How does a small protein hold on to a surface that is both greasy and charged? The helices of this site presented leucines, methionines and aromatic rings alongside lysines, arginines and acidic side chains. A partner has to cover the nonpolar groups without cutting the charged ones off from water or a countercharge.

Our target was a DUF937 domain-containing protein from Desulfuromonadia: MGIVDDITGKLGMGKQGSESKEGSLLSGVMEMFSGRESGGLQGLISSFQQRGLGDIVSSWVSRGENRPISPDQVKEGMGRDRVQQLAARAGVSEDEAAGDLSRHLPDFVDRMTPDGNVPQSGWMEKGMEFLKGRFSR

The starting design was a 63-residue minibinder with two helices: SRRRRRRERIERARRIMREIEDDFRRELRREAEGSGSEAAEAAIERGAALVGNMFSFMFDLLN

Every structure and binding outcome here was computed, and none was measured. Each mutant was made from, and compared with, the best design so far, which I'll call the reference. Swaps always refer to the binder.

## Mutant 1: D23V, E31N, L61N

Now, when it came to D23V, E31N and L61N, predicted binding got far worse. The first helix gave up its salt bridges to the target's Arg134 and Lys126. On the second, position 61 left the target's Leu26 to hydrogen-bond with His104, and the pose shifted. Lost charge pairing and lost nonpolar contact may both have mattered.

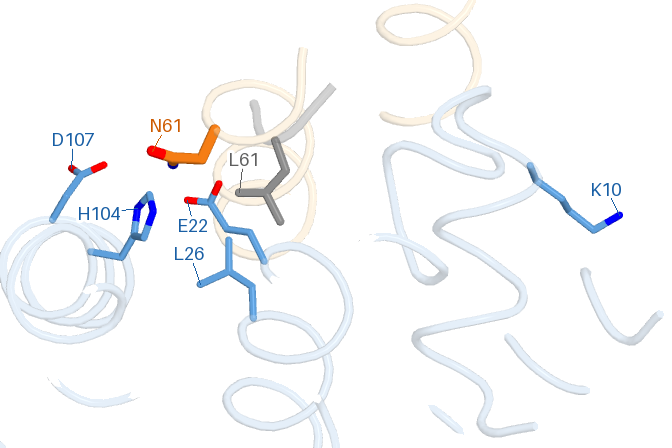
L61N near the target's Leu26 and His104, with the old side chain gray, the new one orange and target residues blue. Only one of the repeated predictions is pictured each time, with dashes for its possible hydrogen bonds; the text follows the consensus of the predictions, so the two can differ.

## Mutant 2: F24V, G47K, F57D

Owing to F24V, G47K and F57D, the modelled complex weakened sharply. The binder's Phe24 had rested against the target's Lys126 and Phe130, Phe57 against Leu26, Phe108 and Arg111, and Gly47 had grazed Trp123. No reliable arrangement emerged, so I can only infer that removing rings and adding charges suited these largely nonpolar patches poorly.

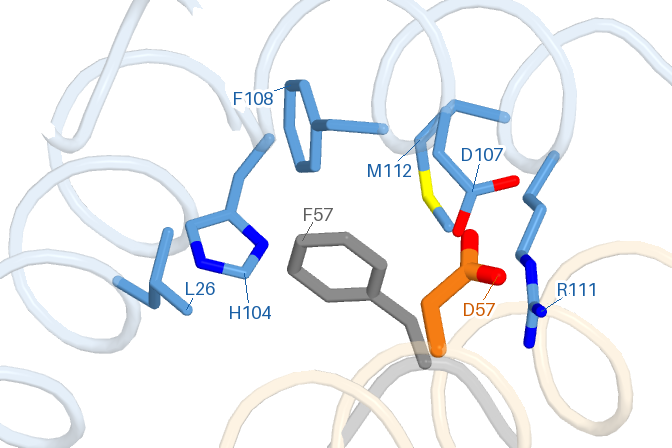
F57D, laid onto the earlier design's pose, near the target's Leu26, Phe108 and Arg111.

## Mutant 3: F24S, E31Q, M58R

Computed against the reference, F24S, E31Q and M58R came out strongly negative for binding. Serine removed the ring beside the target's Phe130, glutamine removed the charge paired with its Lys126, and arginine replaced a methionine that had touched its Leu11. The binder could not be placed with confidence, and any of these swaps might have been responsible.

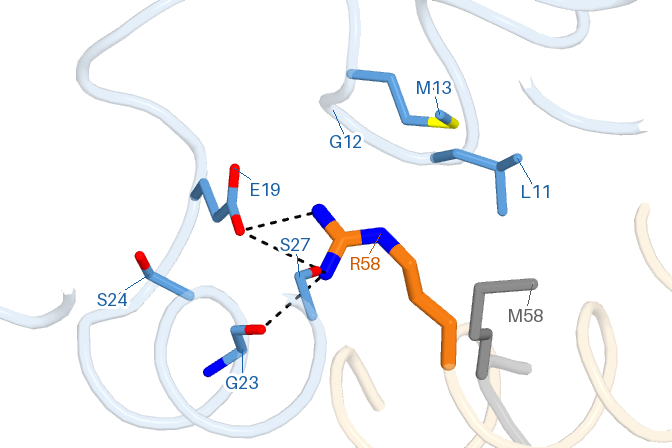
M58R with the target's Leu11, Gly12 and Met13.

## Mutant 4: D23E

In terms of predicted binding, D23E made the binder superior to the reference. Glu23, on the first helix, kept the salt bridge to the target's Arg134 and the contact with Phe130, and now also lay against Arg134. Its extra methylene plausibly added packing while preserving the charge. Elsewhere, the binder's Ala43 met the target's Trp123, while Ile20 left Arg134 and Glu27 left Phe130. This mutant became the reference.

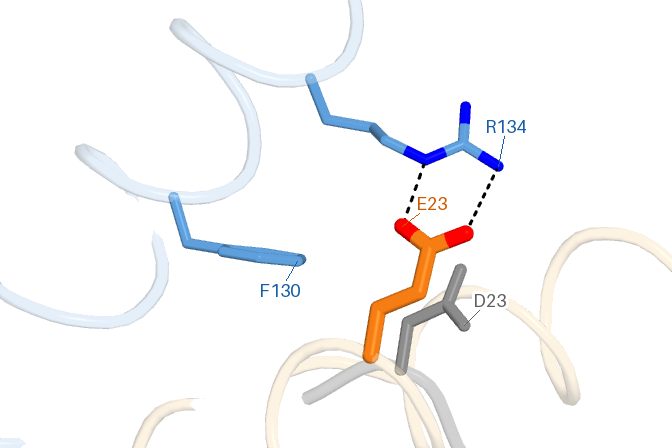
D23E beside the target's Phe130 and Arg134.

## Mutant 5: I20V, L50Y, M58K

I20V, L50Y and M58K yielded a binder expected to grip the target far less firmly. Its Ile20 had touched the target's Phe130, Leu131 and Phe135, and Leu50 had nestled among Met112, Pro119, Trp123 and Met124. With no trustworthy structure, the suspects included a gap at 20, crowding at 50, and a charge at 58 near the target's Met30 and Leu131.

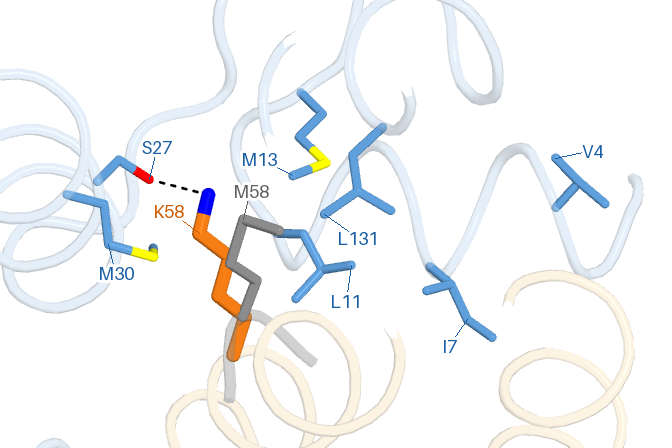
M58K with the target's Ile7, Met30 and Leu131.

## Mutant 6: E19N, F24W, F55N

With E19N, F24W and F55N, predicted binding got much worse. The swaps removed the acid paired with the target's Arg134, enlarged the ring beside its Gly127 and Phe130, and put a polar amide where phenylalanine had covered its Ile7 and Phe135. The new geometry was too uncertain to interpret.

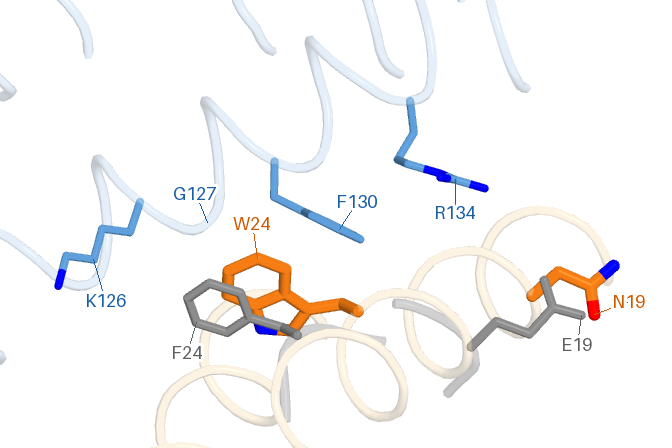
F24W and E19N with the target's Lys126, Gly127, Phe130 and Arg134.

## Mutant 7: I20L

Owing to I20L alone, the computed complex weakened greatly. Leu20 still reached the target's Phe130 and Phe135 but lost Leu131. The binder's Glu19 also lost its salt bridge to the target's Arg134, and packing was reshuffled around Trp123 and Met124. Leucine and isoleucine are the same size, so this first-helix position apparently cared where the side chain branched.

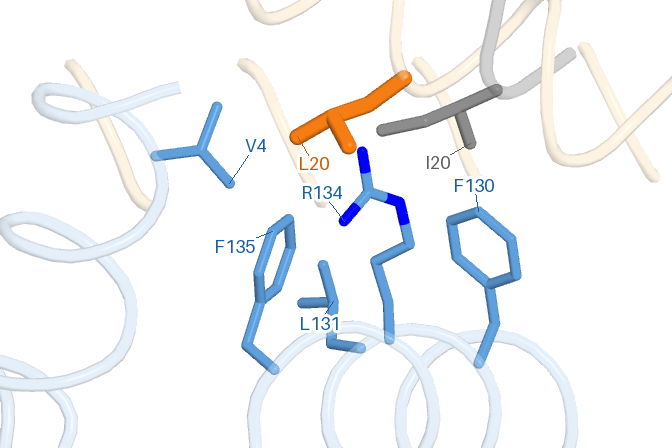
I20L among the target's Phe130, Leu131 and Phe135.

## Mutant 8: R12E

Computed against the reference, R12E was negative for binding. Arg12, on the first helix, had made no lasting contact, whereas Glu12 touched the target's Ile3. The binder's Met54 gained the target's Met124, and Phe57 lost Met30. These small exchanges did not clearly explain the decline.

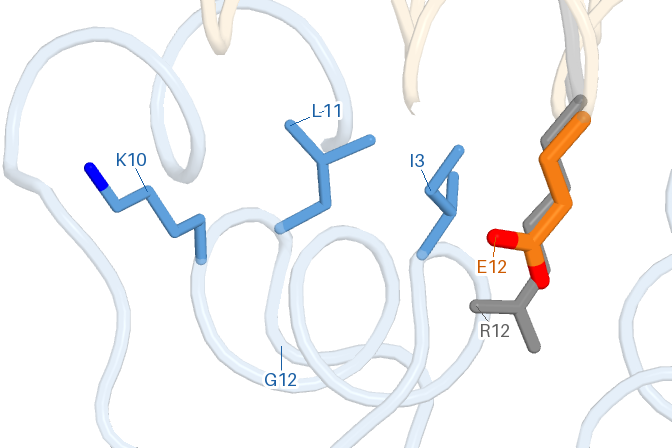
R12E near the target's Ile3, Lys10 and Leu11.

## Mutant 9: I16V, E23D, L61W

As for binding, I16V, E23D and L61W were predicted to make the binder superior to the reference. Near the end of the second helix, Leu61 had touched only the target's Leu26. Trp61 spread across Leu25, Leu26, Val29 and His104 and hydrogen-bonded to the backbone of Glu22. An indole suits such a spot, offering a broad nonpolar face and an NH donor.

The binder's Val16 settled against the target's Leu11 and Phe135, where isoleucine had merely brushed Phe135, and the restored Asp23 kept the bridge to Arg134. Tryptophan was a tempting explanation, but no mutant isolated it. All three swaps went into the new reference.

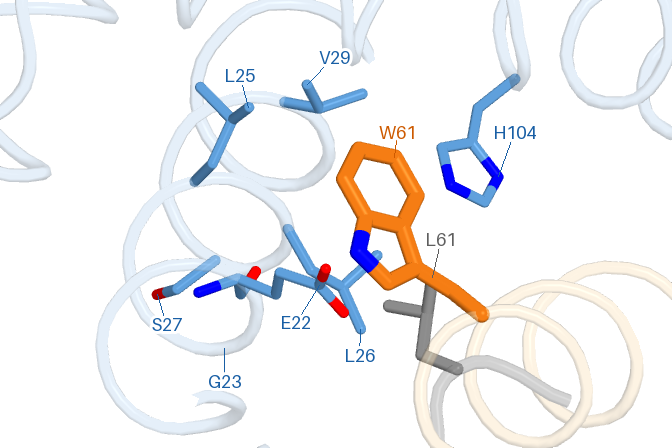
L61W with the target's Glu22, Leu25, Leu26, Val29 and His104.

## Mutant 10: F24Q, F57K, L62V

F24Q, F57K and L62V gave a binder with a much looser predicted grip. Polar side chains replaced the rings facing the target's Trp123 and Phe130 on one side and its Leu26, Met30 and Phe108 on the other. Valine shortened the side chain beside its Val4 and Leu26. No dependable placement was found, plausibly because so much nonpolar surface had gone.

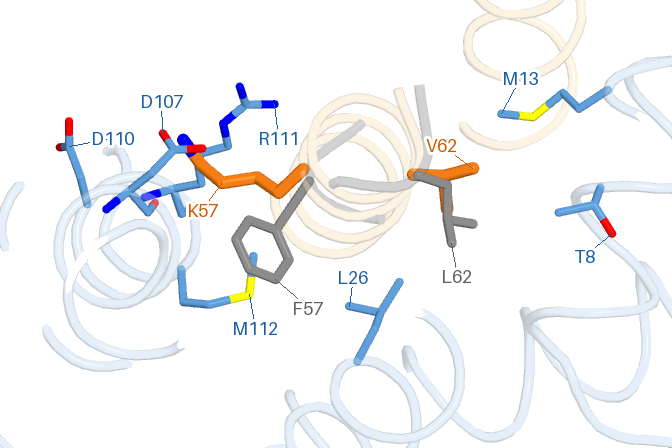
L62V and F57K, laid onto the earlier design's pose, near the target's Leu26, Asp107 and Arg111.

## Mutant 11: R12I, D23E, F57Y

When it came to R12I, D23E and F57Y, modelled binding stayed about where it was. Tyr57 preserved most of the ring's packing and hydrogen-bonded to the backbone of the target's His104. Ile12 lost the hydrogen bond that arginine now made to the backbone of the target's Leu11, and Glu23 kept its salt bridge but left Phe130. Gains and losses may have cancelled, and the reference stood.

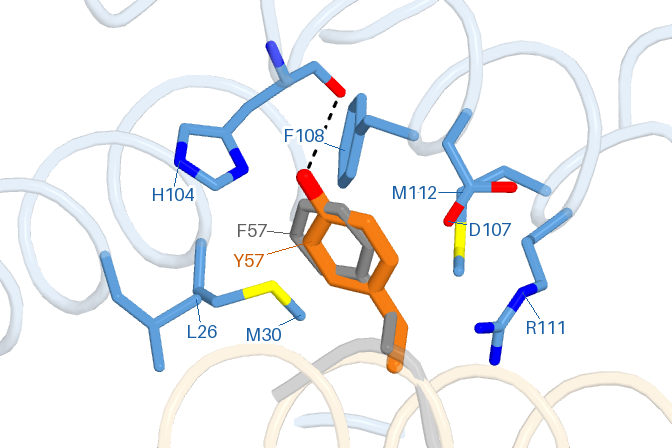
F57Y among the target's Leu26, Met30, His104 and Phe108.

## Mutant 12: I20L, S35E, W61L

With I20L, S35E and W61L, the predicted complex weakened severely. Leu61 retained only the target's Leu26, giving up the broader packing and the hydrogen bond. Leu20 traded the target's Phe135 for Phe130 and Arg134, while position 35, in the binder's loop, stayed out of contact. I20L had already been costly alone, so the drop could not be pinned on losing tryptophan.

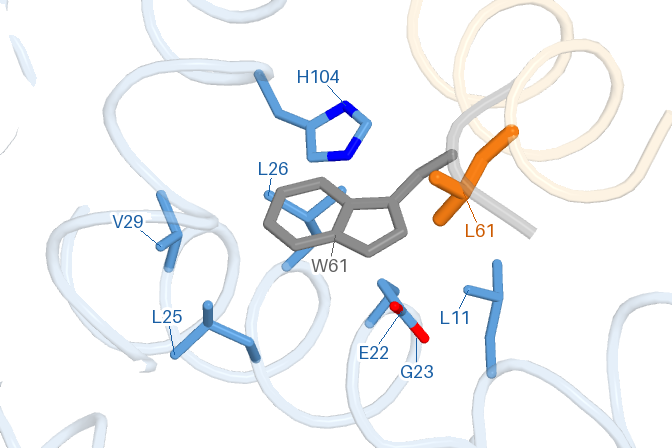
W61L with the target's Glu22, Leu26, Val29 and His104.

## Mutant 13: A43P, G47A, F57G

Set against the reference, A43P, G47A and F57G were computed to be heavily negative for binding. Pro43 and Ala47 both leaned on the target's Trp123, previously just grazed. Gly57, however, abandoned the target's Leu26, Met30, His104 and Asp107 and scarcely reached Phe108. The vacated pocket probably hurt, and proline and glycine may also have unsettled the second helix.

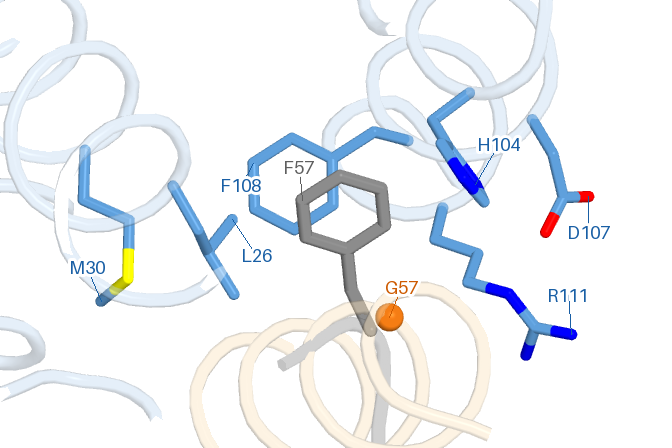
F57G with the target's Leu26, Met30, Phe108 and Arg111.

## Mutant 14: R12F, R46Y, L50I

In terms of expected binding, R12F, R46Y and L50I left the binder roughly on par with the reference. Tyr46 lay against the target's Asp115, Pro119 and Trp123, where arginine had only skimmed Asp115. Ile50 kept the target's Pro119 and gained Pro114 but lost Met112, Trp123 and Met124. Phe12 touched the target's Leu11 without the hydrogen bond. The trade looked even, and none of it was kept.

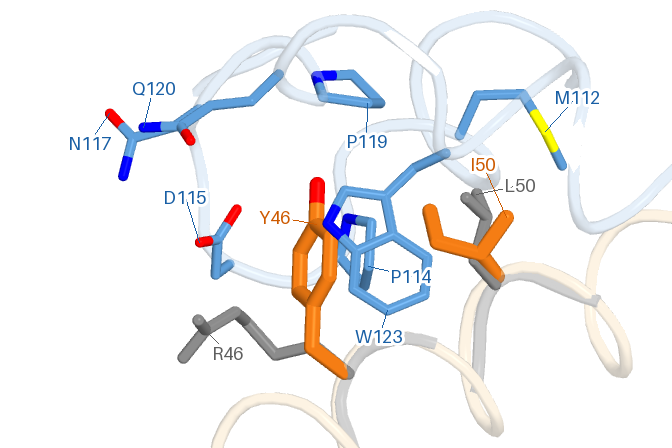
L50I and R46Y near the target's Pro114, Asp115, Pro119 and Trp123.

## Mutant 15: A32F

A32F yielded a binder predicted to grip about as firmly as the reference. Ala32, late in the first helix, had no regular partner, and phenylalanine reached the target's Trp123. That contact was perhaps too peripheral to matter, and the swap was not carried forward.

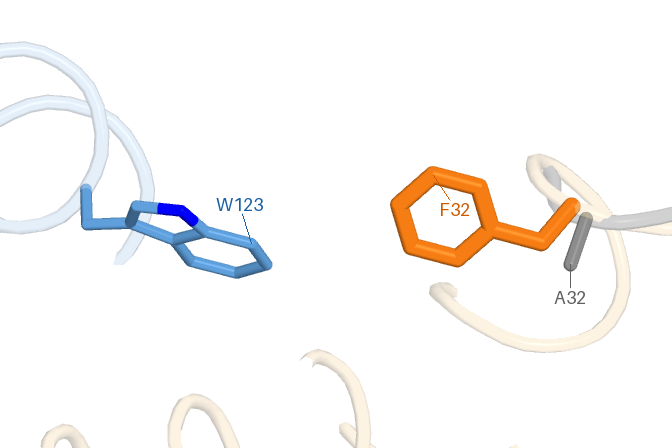
A32F beside the target's Trp123.

## Mutant 16: R9H

Now, with R9H, computed binding got worse. Arg9, early in the first helix, had lain against Met13 in a target loop, while histidine only brushed that chain's Leu11 and Gly12. The shorter side chain probably lacked the reach, and arginine stayed.

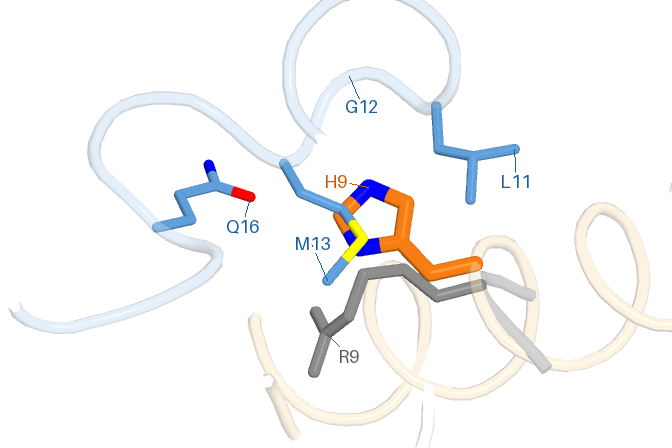
R9H near the target's Leu11, Gly12 and Met13.

## What the predictions favored

The best design overall was mutant 9: SRRRRRRERIERARRVMREIEDDFRRELRREAEGSGSEAAEAAIERGAALVGNMFSFMFDWLN

Because position 23 had returned to aspartate, it differed from the start only by I16V and L61W. Its predicted binding was far better, and its interface was modelled with confidence.

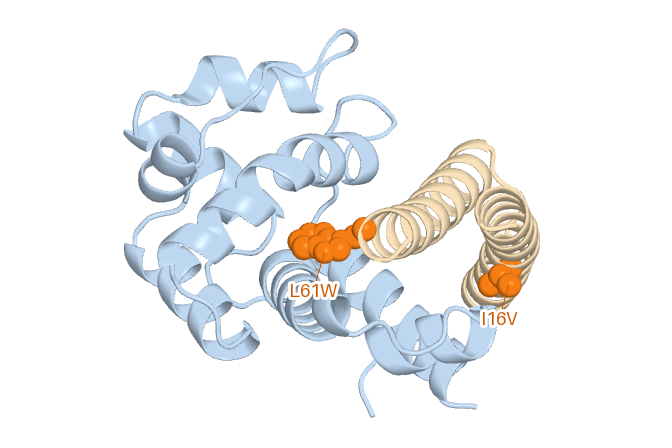
The whole final complex, with the target pale blue, the binder pale orange and the I16V and L61W side chains as orange spheres.

So what did this target want? The predictions favored a nonpolar face spanning both binder helices. On the second, Leu50, Val51, Met54, Phe55 and Met58 covered the target's greasy surface. Position 57 did best with a ring, phenylalanine or apparently tyrosine, and the best design had tryptophan at 61. On the first helix, they favored isoleucine over leucine at 20, with Val16 and Phe24 alongside, and arginine over histidine at 9.

Around that face, the favored binder paired acids with the target's bases: Glu19 and either acid at 23 with Arg134, Glu31 with Lys126, and Asp60 with Arg111. The predictions argued against glutamate at binder position 12 and, though only through combined swaps, against small or strongly polar replacements at 24, 55, 57 and 58.